How can a small protein grip a patch of β-strands and loops where aromatic, aliphatic and charged side chains sit close together? It has to cover nonpolar surface while offering partners to any polar groups it takes out of water. That is the problem this site on a bacterial AtuA-like ferredoxin-fold domain-containing protein poses to a helical minibinder of 67 residues.

Target sequence: MARRIRLIDICHARSGDKGDASDISLFANDDAAWEIIRKHVTKERVAEYFSPVATGPVERWEVPNVQALKFVVHGALGGGAPRSLRSDNLGKTFAAALLRMEITVEE

Starting binder: NNEEDLSPEERRRVRMEALNLFMDLYERKYGYSYENVKQGLAIFNALVESFGGNTAALLAVLREAAQ

In silico complex, binder last:
């Protein structure tokens, strides 16, 4: 049986700035969550998720001994493209935005 | 061991702080680049294993090194 879950329900995350890139660490809450994110949260999914805002490539590494994925999202902070005035308190960091991603998992 | 004694929230905070502190120290010493992120993460992963998965003990050592 397939179900949709939000990453915030099974993970926690932090991000920071490295030049024009966002440097994100995504930590699974338990062993089951680790298997889910290792399989489903690919660099391609993250690149697609941020594509309207981030203009560069996404890099991904696994850190299995703390059940974490590390991402670097290039071109995340500099854009220069005009944007509408929108305030999103949960979207002020790329980590918070990533945690709102939904994935579909098989039972 | 210390990580097994932590609440789930505390364990998540400890793991996050340890990785972030290690990577900050590593990148400060060697610079920020694809290869240094890759190498730093591999070293951190091995350090956690050498501490038997006790990330709280590792964090304590990292905090001393940061002083």
């Amino acid at each position: 049986m397939a179900r949709r879950i939000r990453l915030i329900d099974i993970c926690h995350a932090r991000s920071g700035d490295k030049g024009d890139a966002s440097d994100i660490s995504l930590f699974a809450n338990d062993d089951a969550a680790w298997e889910i994110i290792r399989k489903h949260v690919t660099k391609e999914r993250v690149a697609e998720y941020f594509s309207p805002v981030a203009t560069g490539p996404v890099e991904r590494w696994e850190v299995p001994n703390v059940q974490a994925l590390k991402f670097v999202v290039h071109g995340a902070l500099g854009g220069g493209a005009p944007r509408s005035l929108r305030s999103d308190n949960l979207g002020k960091t790329f980590a918070a935005a990533l945690l709102r991603m939904e994935i579909t998992v098989e039972e | 061991n210390n990580e097994e004694d932590l609440s789930p929230e505390e364990r998540r905070r400890v793991r996050m702080e340890a990785l972030n502190l290690f990577m900050d120290l590593y990148e400060r010493k060697y610079g920020y680049s694809y290869e240094n992120v890759k190498q730093g993460l591999a070293i951190f992963n091995a350090l956690v294993e050498s501490f038997g998965g006790n990330t709280a003990a590792l964090l304590a050592v990292l905090r001393e090194a940061a002083q």

All structures and rankings here are computed predictions, with no measured affinities behind them. Each design makes one substitution in the best design so far and is compared with it.

Q: What does K38W do in the binder's second helix?

A: The design ranks far lower. Lys38 lies against the target's Trp61, whereas the tryptophan variant cannot be placed reliably. A flexible chain may fit beside that ring where a second bulky ring cannot.

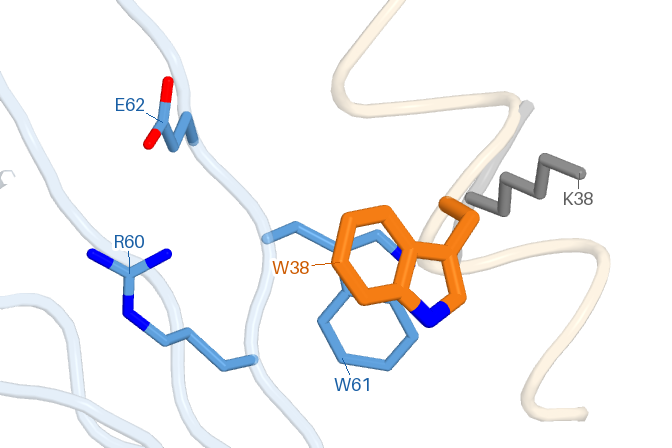
K38W is overlaid on the earlier pose, with the old side chain gray, the new one orange, and target Arg60, Trp61 and Glu62 blue. In every panel, a dashed line is a polar contact in that particular model; some don't hold up in repeat predictions, and the text doesn't count them.

Q: How does M16F fare in the first helix?

A: The predicted effect is strongly negative. Met16 touches target His12, Ala13, Arg14 and Phe27; phenylalanine gives up His12 and Ala13 and picks up Ser25. A rigid ring probably follows this surface less well than methionine does.

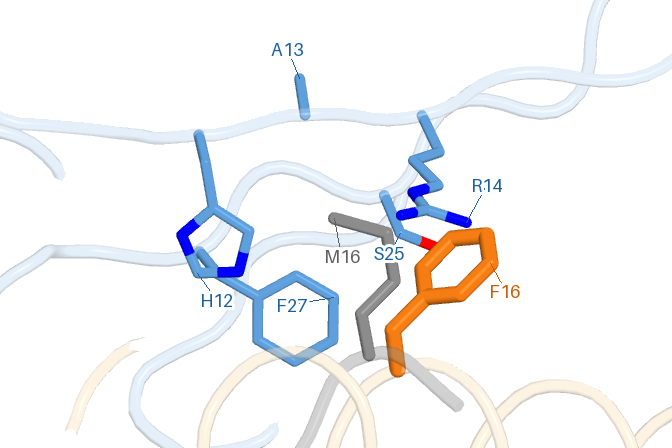
M16F is shown with target His12, Ala13, Arg14, Ser25 and Phe27.

Q: And M16Q at the same position?

A: It ranks far lower. Methionine's contacts give way to an uncertain binding arrangement. Glutamine is similarly long and flexible, which suggests that nonpolar character matters alongside shape.

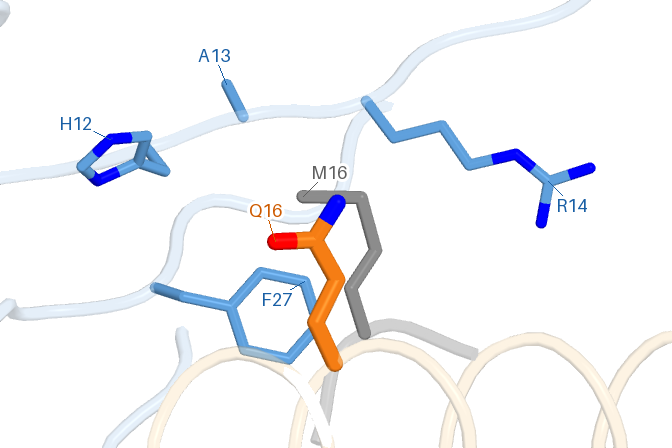
M16Q appears beside target His12, Ala13, Arg14 and Phe27.

Q: What about Y32K, in the loop after the first helix?

A: It is predicted to be very harmful. Tyr32 rests against target Lys18, and with lysine there no dependable pose emerges. The substitution removes a ring and may set two positive charges against each other.

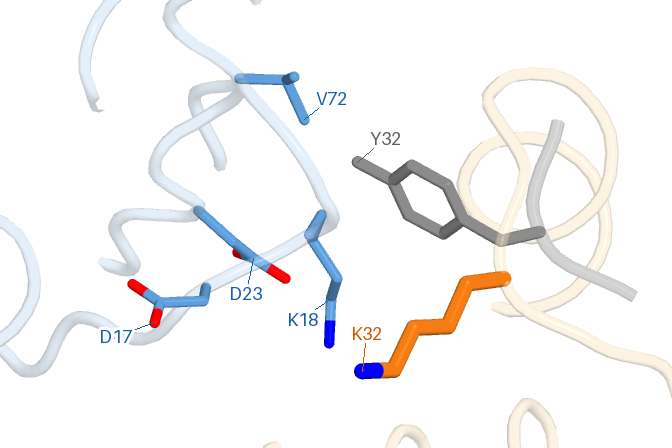
Y32K is drawn near target Lys18 and Asp23.

Q: How does the second helix take L41K?

A: This design ranks much lower. Leu41 nestles against target Trp61, Val63 and Lys70, while the variant's placement is uncertain. Burying a charge there, next to another lysine, is likely to be costly.

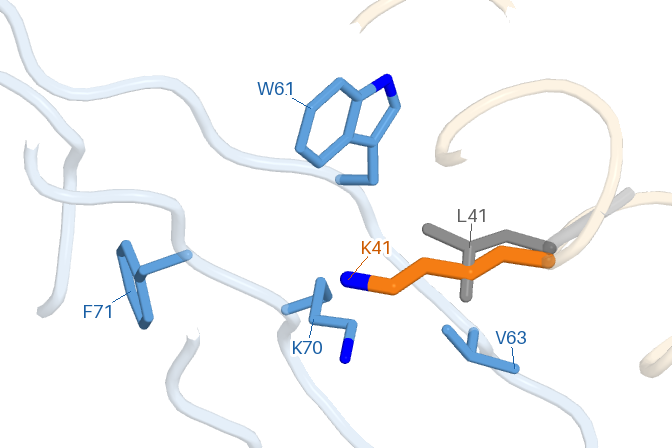
L41K is laid onto the earlier pose beside target Trp61, Val63 and Lys70.

Q: What follows from N20E in the first helix?

A: The predicted effect is positive, and this becomes the best design so far. Asn20 only grazes target Arg14 and Ser25, but Glu20 settles against Arg14, plausibly through longer reach and opposite charge. Elsewhere, binder Arg15 gains a hydrogen bond to the backbone of target Val66, and binder Met16 loses contact with target Ala13.

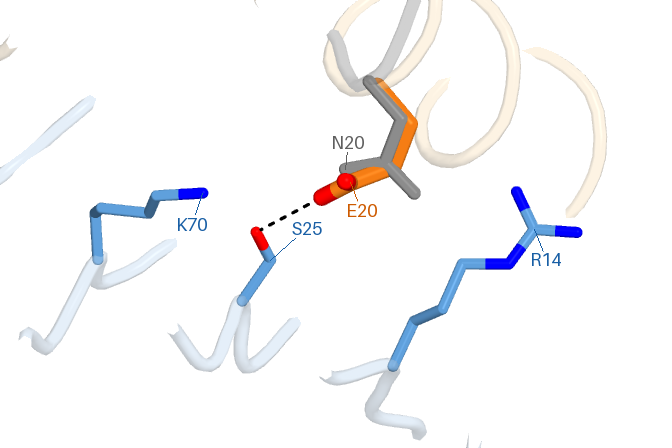
N20E is shown with target Arg14, Ser25 and Lys70.

Q: Further along that helix, what does E27N do?

A: It ranks higher and is carried forward with N20E. Glu27 forms a salt bridge with target Lys18 but also sits near the negative target Asp23; Asn27 makes no lasting contact. Binder Tyr32 gains a hydrogen bond to Asp23, while binder Arg15 loses its bond to the target backbone. Relief from repulsion may outweigh the lost salt bridge.

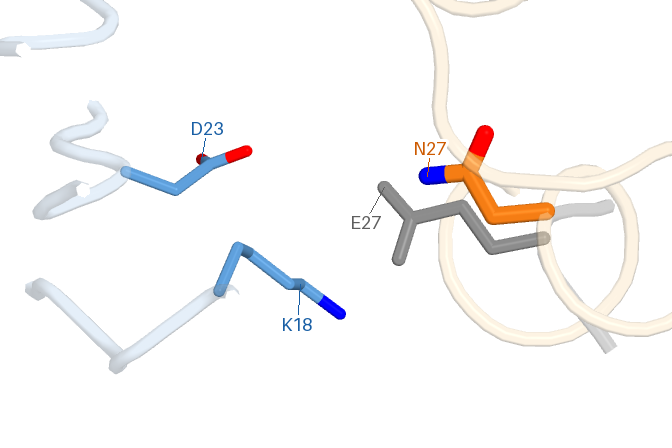
E27N appears with target Lys18 and Asp23.

Q: What is the effect of N45Q in the second helix?

A: It is predicted to be harmless but no help, so asparagine stays. Asn45 touches target Val63, Pro64 and Asn65, hydrogen bonding to Asn65 through both side chain and backbone. Glutamine keeps the bond from its own backbone but loses the side-chain bonds and Pro64, suggesting that those are dispensable.

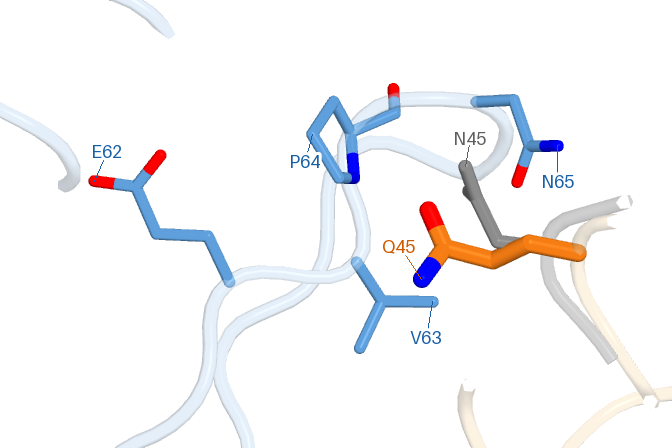
N45Q is drawn beside target Val63, Pro64 and Asn65.

Q: And N45W?

A: This one ranks lower. Tryptophan also keeps the backbone bond without the side-chain bonds, but loses target Val63. Binder Leu41 loses Val63 as well, and binder Glu20 comes off target Arg14, so the large ring may disturb the wider fit.

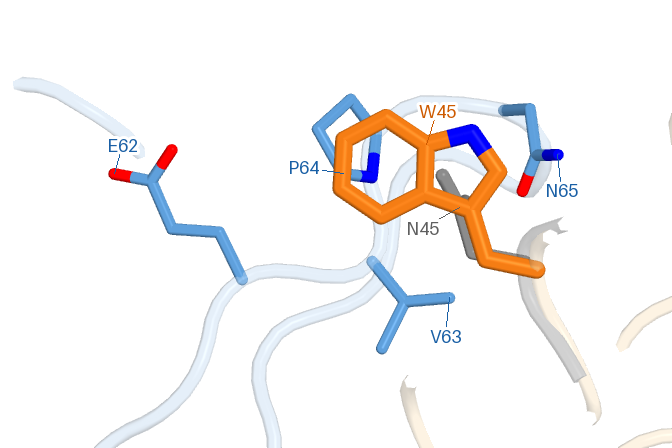
N45W is shown beside target Val63, Pro64 and Asn65.

Q: Where does V37K, in the second helix, rank?

A: Far lower. Val37 sits against target Trp61, and the lysine variant has no trustworthy pose. A long, charged side chain seems a poor replacement for a compact nonpolar one here.

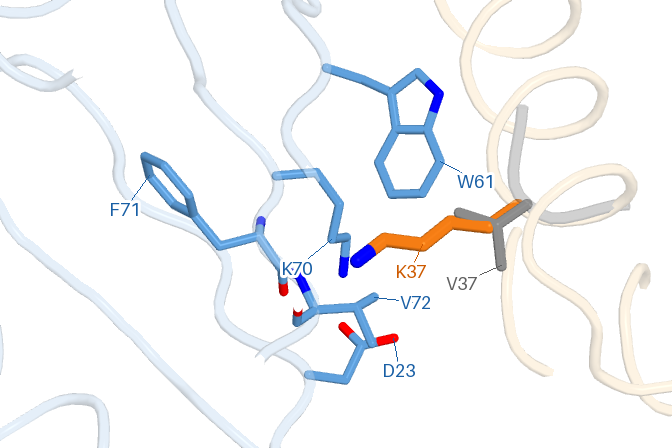
V37K is overlaid on the earlier pose near target Trp61, Lys70 and Val72.

Q: What happens with L19P in the first helix?

A: The predicted effect is sharply negative. Leu19 leans on target Phe27; with proline, the complex cannot be modelled with confidence. Proline shortens the side chain and lacks the backbone NH that a helix uses, so both contact and fold may suffer.

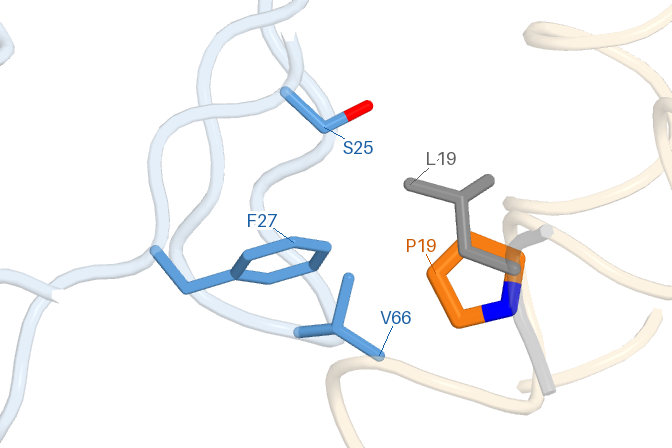
L19P appears with target Ser25, Phe27 and Val66.

Q: How about T55Y in the third helix?

A: It is predicted to be very harmful. Thr55 merely brushes target Val66, yet tyrosine leaves the binder's placement in doubt. Crowding is possible, but so faint a contact does not explain the result.

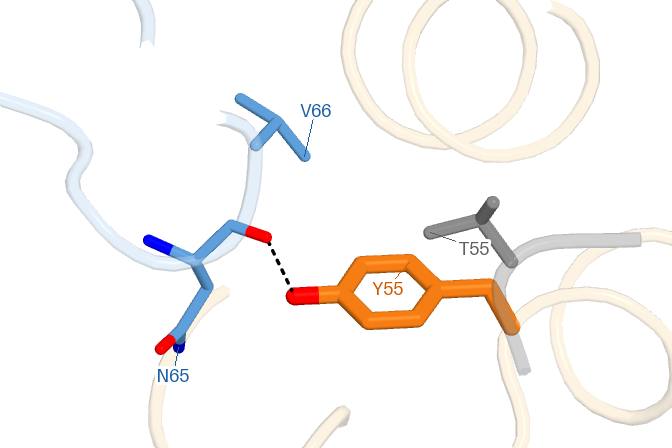
T55Y is drawn near target Asn65 and Val66.

Q: Back in the loop, what does Y32P do?

A: The design ranks far lower. Tyr32 now touches target Lys18 and Asp23 and hydrogen bonds to the latter, whereas the proline variant finds no convincing pose. Taken with Y32K, this suggests that the tyrosine itself matters, though proline may also distort the loop.

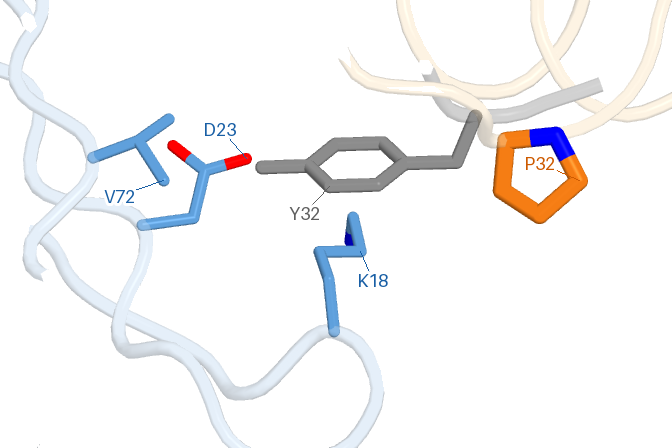
Y32P is shown with target Lys18, Asp23 and Val72.

Q: What comes of R11A in the first helix?

A: The predicted effect is negative. Neither arginine nor alanine has a persistent target contact here, but binder Arg15 loses its contact with target Phe27 and its hydrogen bond to target Gln67. The effect appears indirect, by a route the contacts do not reveal.

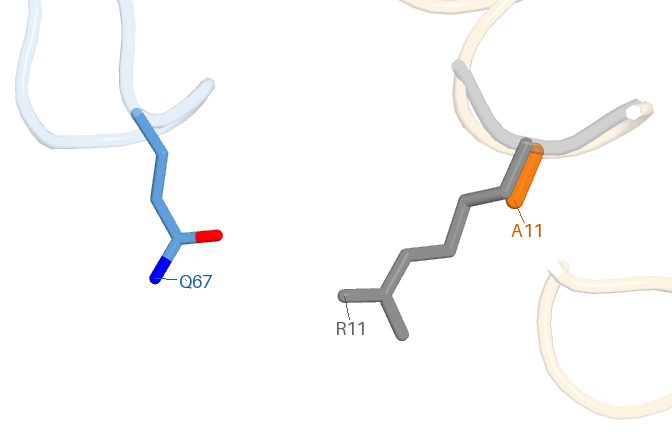
R11A appears with target Gln67.

Q: How does L19K fare in the same helix?

A: It ranks much lower. Leucine's contact with target Phe27 gives way to an unreliable pose. Lysine suits helices well, so losing the nonpolar contact is the simplest explanation shared with L19P.

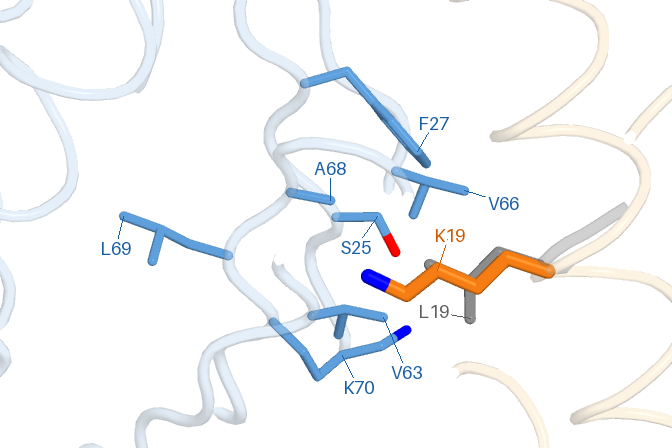
L19K is laid onto the earlier pose near target Phe27, Val66 and Lys70.

Q: What does V37I change in the second helix?

A: The ranking is about the same, and valine stays. Both side chains touch target Trp61, although the variant loses a hydrogen bond between binder Arg12 and target His12. There appears to be room for a slightly larger nonpolar group, but no reward for it.

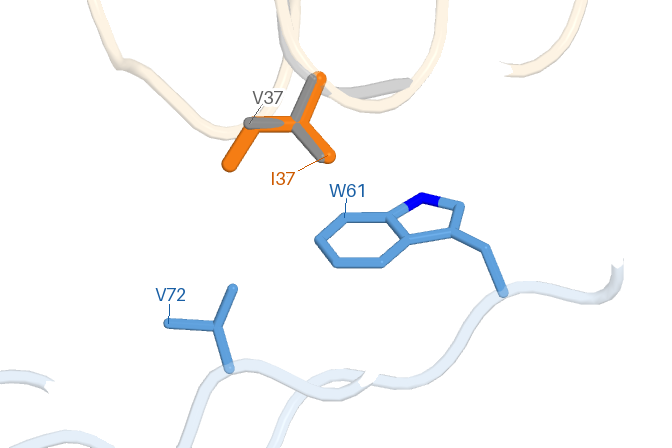
V37I is drawn beside target Trp61 and Val72.

Q: How does M16Q fare with N20E and E27N in place?

A: Again it is predicted to be very harmful. Glutamine keeps target Arg14 and Phe27 but loses His12 and Ala13, and the binder shifts. Binder Arg12 loses its hydrogen bond to His12, and binder Leu41 leaves target Val63, suggesting that methionine helps seat both helices.

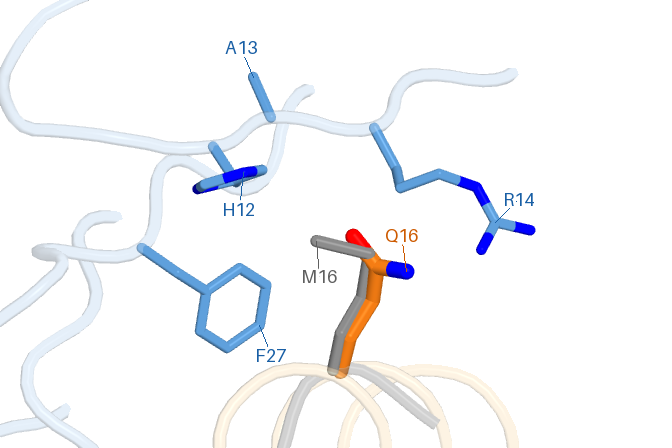
M16Q is shown with target His12, Ala13, Arg14 and Phe27.

Q: What does Y34S do in the second helix?

A: It is predicted to be helpful and is kept. Tyr34 lies against target Glu59 and Trp61, while serine trades those contacts for a hydrogen bond to Glu59. A small hydroxyl-bearing side chain may suit that carboxylate better than a large ring.

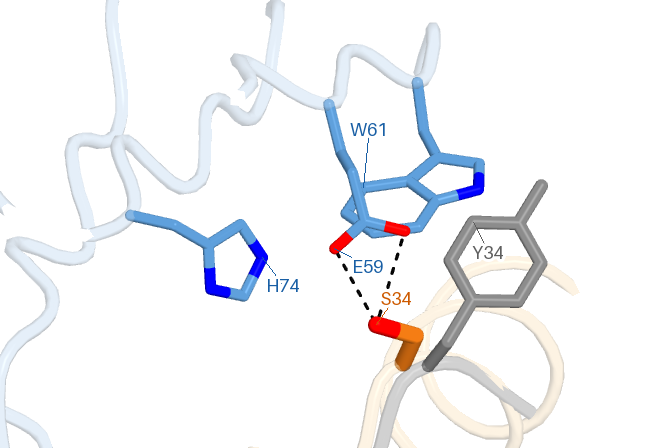
Y34S appears with target Glu59, Trp61 and His74.

The best design overall carries N20E, E27N and Y34S, and ranks far higher than the start, with a confidently predicted interface.

Final binder: NNEEDLSPEERRRVRMEALELFMDLYNRKYGYSSENVKQGLAIFNALVESFGGNTAALLAVLREAAQ

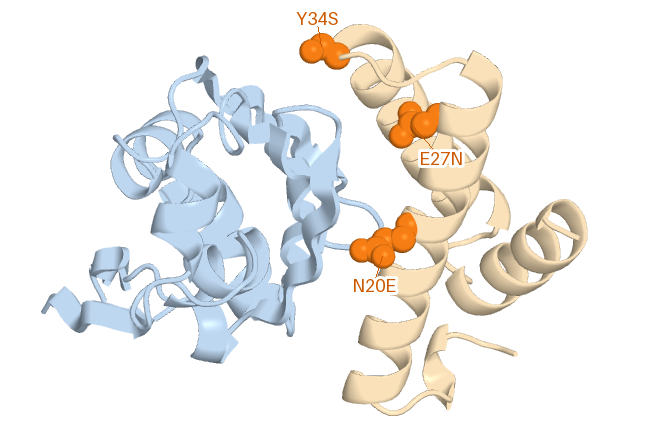
The final complex shows the target in pale blue and the binder in pale orange, with the N20E, E27N and Y34S side chains as orange spheres.

The predictions favor a largely nonpolar core supplied by two binder helices. In the first, flexible Met16 lies across target His12, Arg14 and Phe27, and Leu19 also covers Phe27. In the second, valine or isoleucine at 37 meets target Trp61, as do Leu41 and the slender chain of Lys38. Binder Phe44 and Val48 cover the region around target Val66, though no substitution tests them.

Around that core, the predictions favor polar groups matched to their neighbors: binder Glu20 in a salt bridge with target Arg14, binder Tyr32 hydrogen bonded to target Asp23, and binder Ser34 to target Glu59. On the binder, neutral asparagine is preferred to glutamate at 27, either amide serves at 45, and Arg11 is worth keeping despite making no steady contact. The changes to avoid are lysine at 19, 32, 37 or 41, glutamine at 16, proline at 19 or 32, and bulky rings at 16, 38, 45 or 55.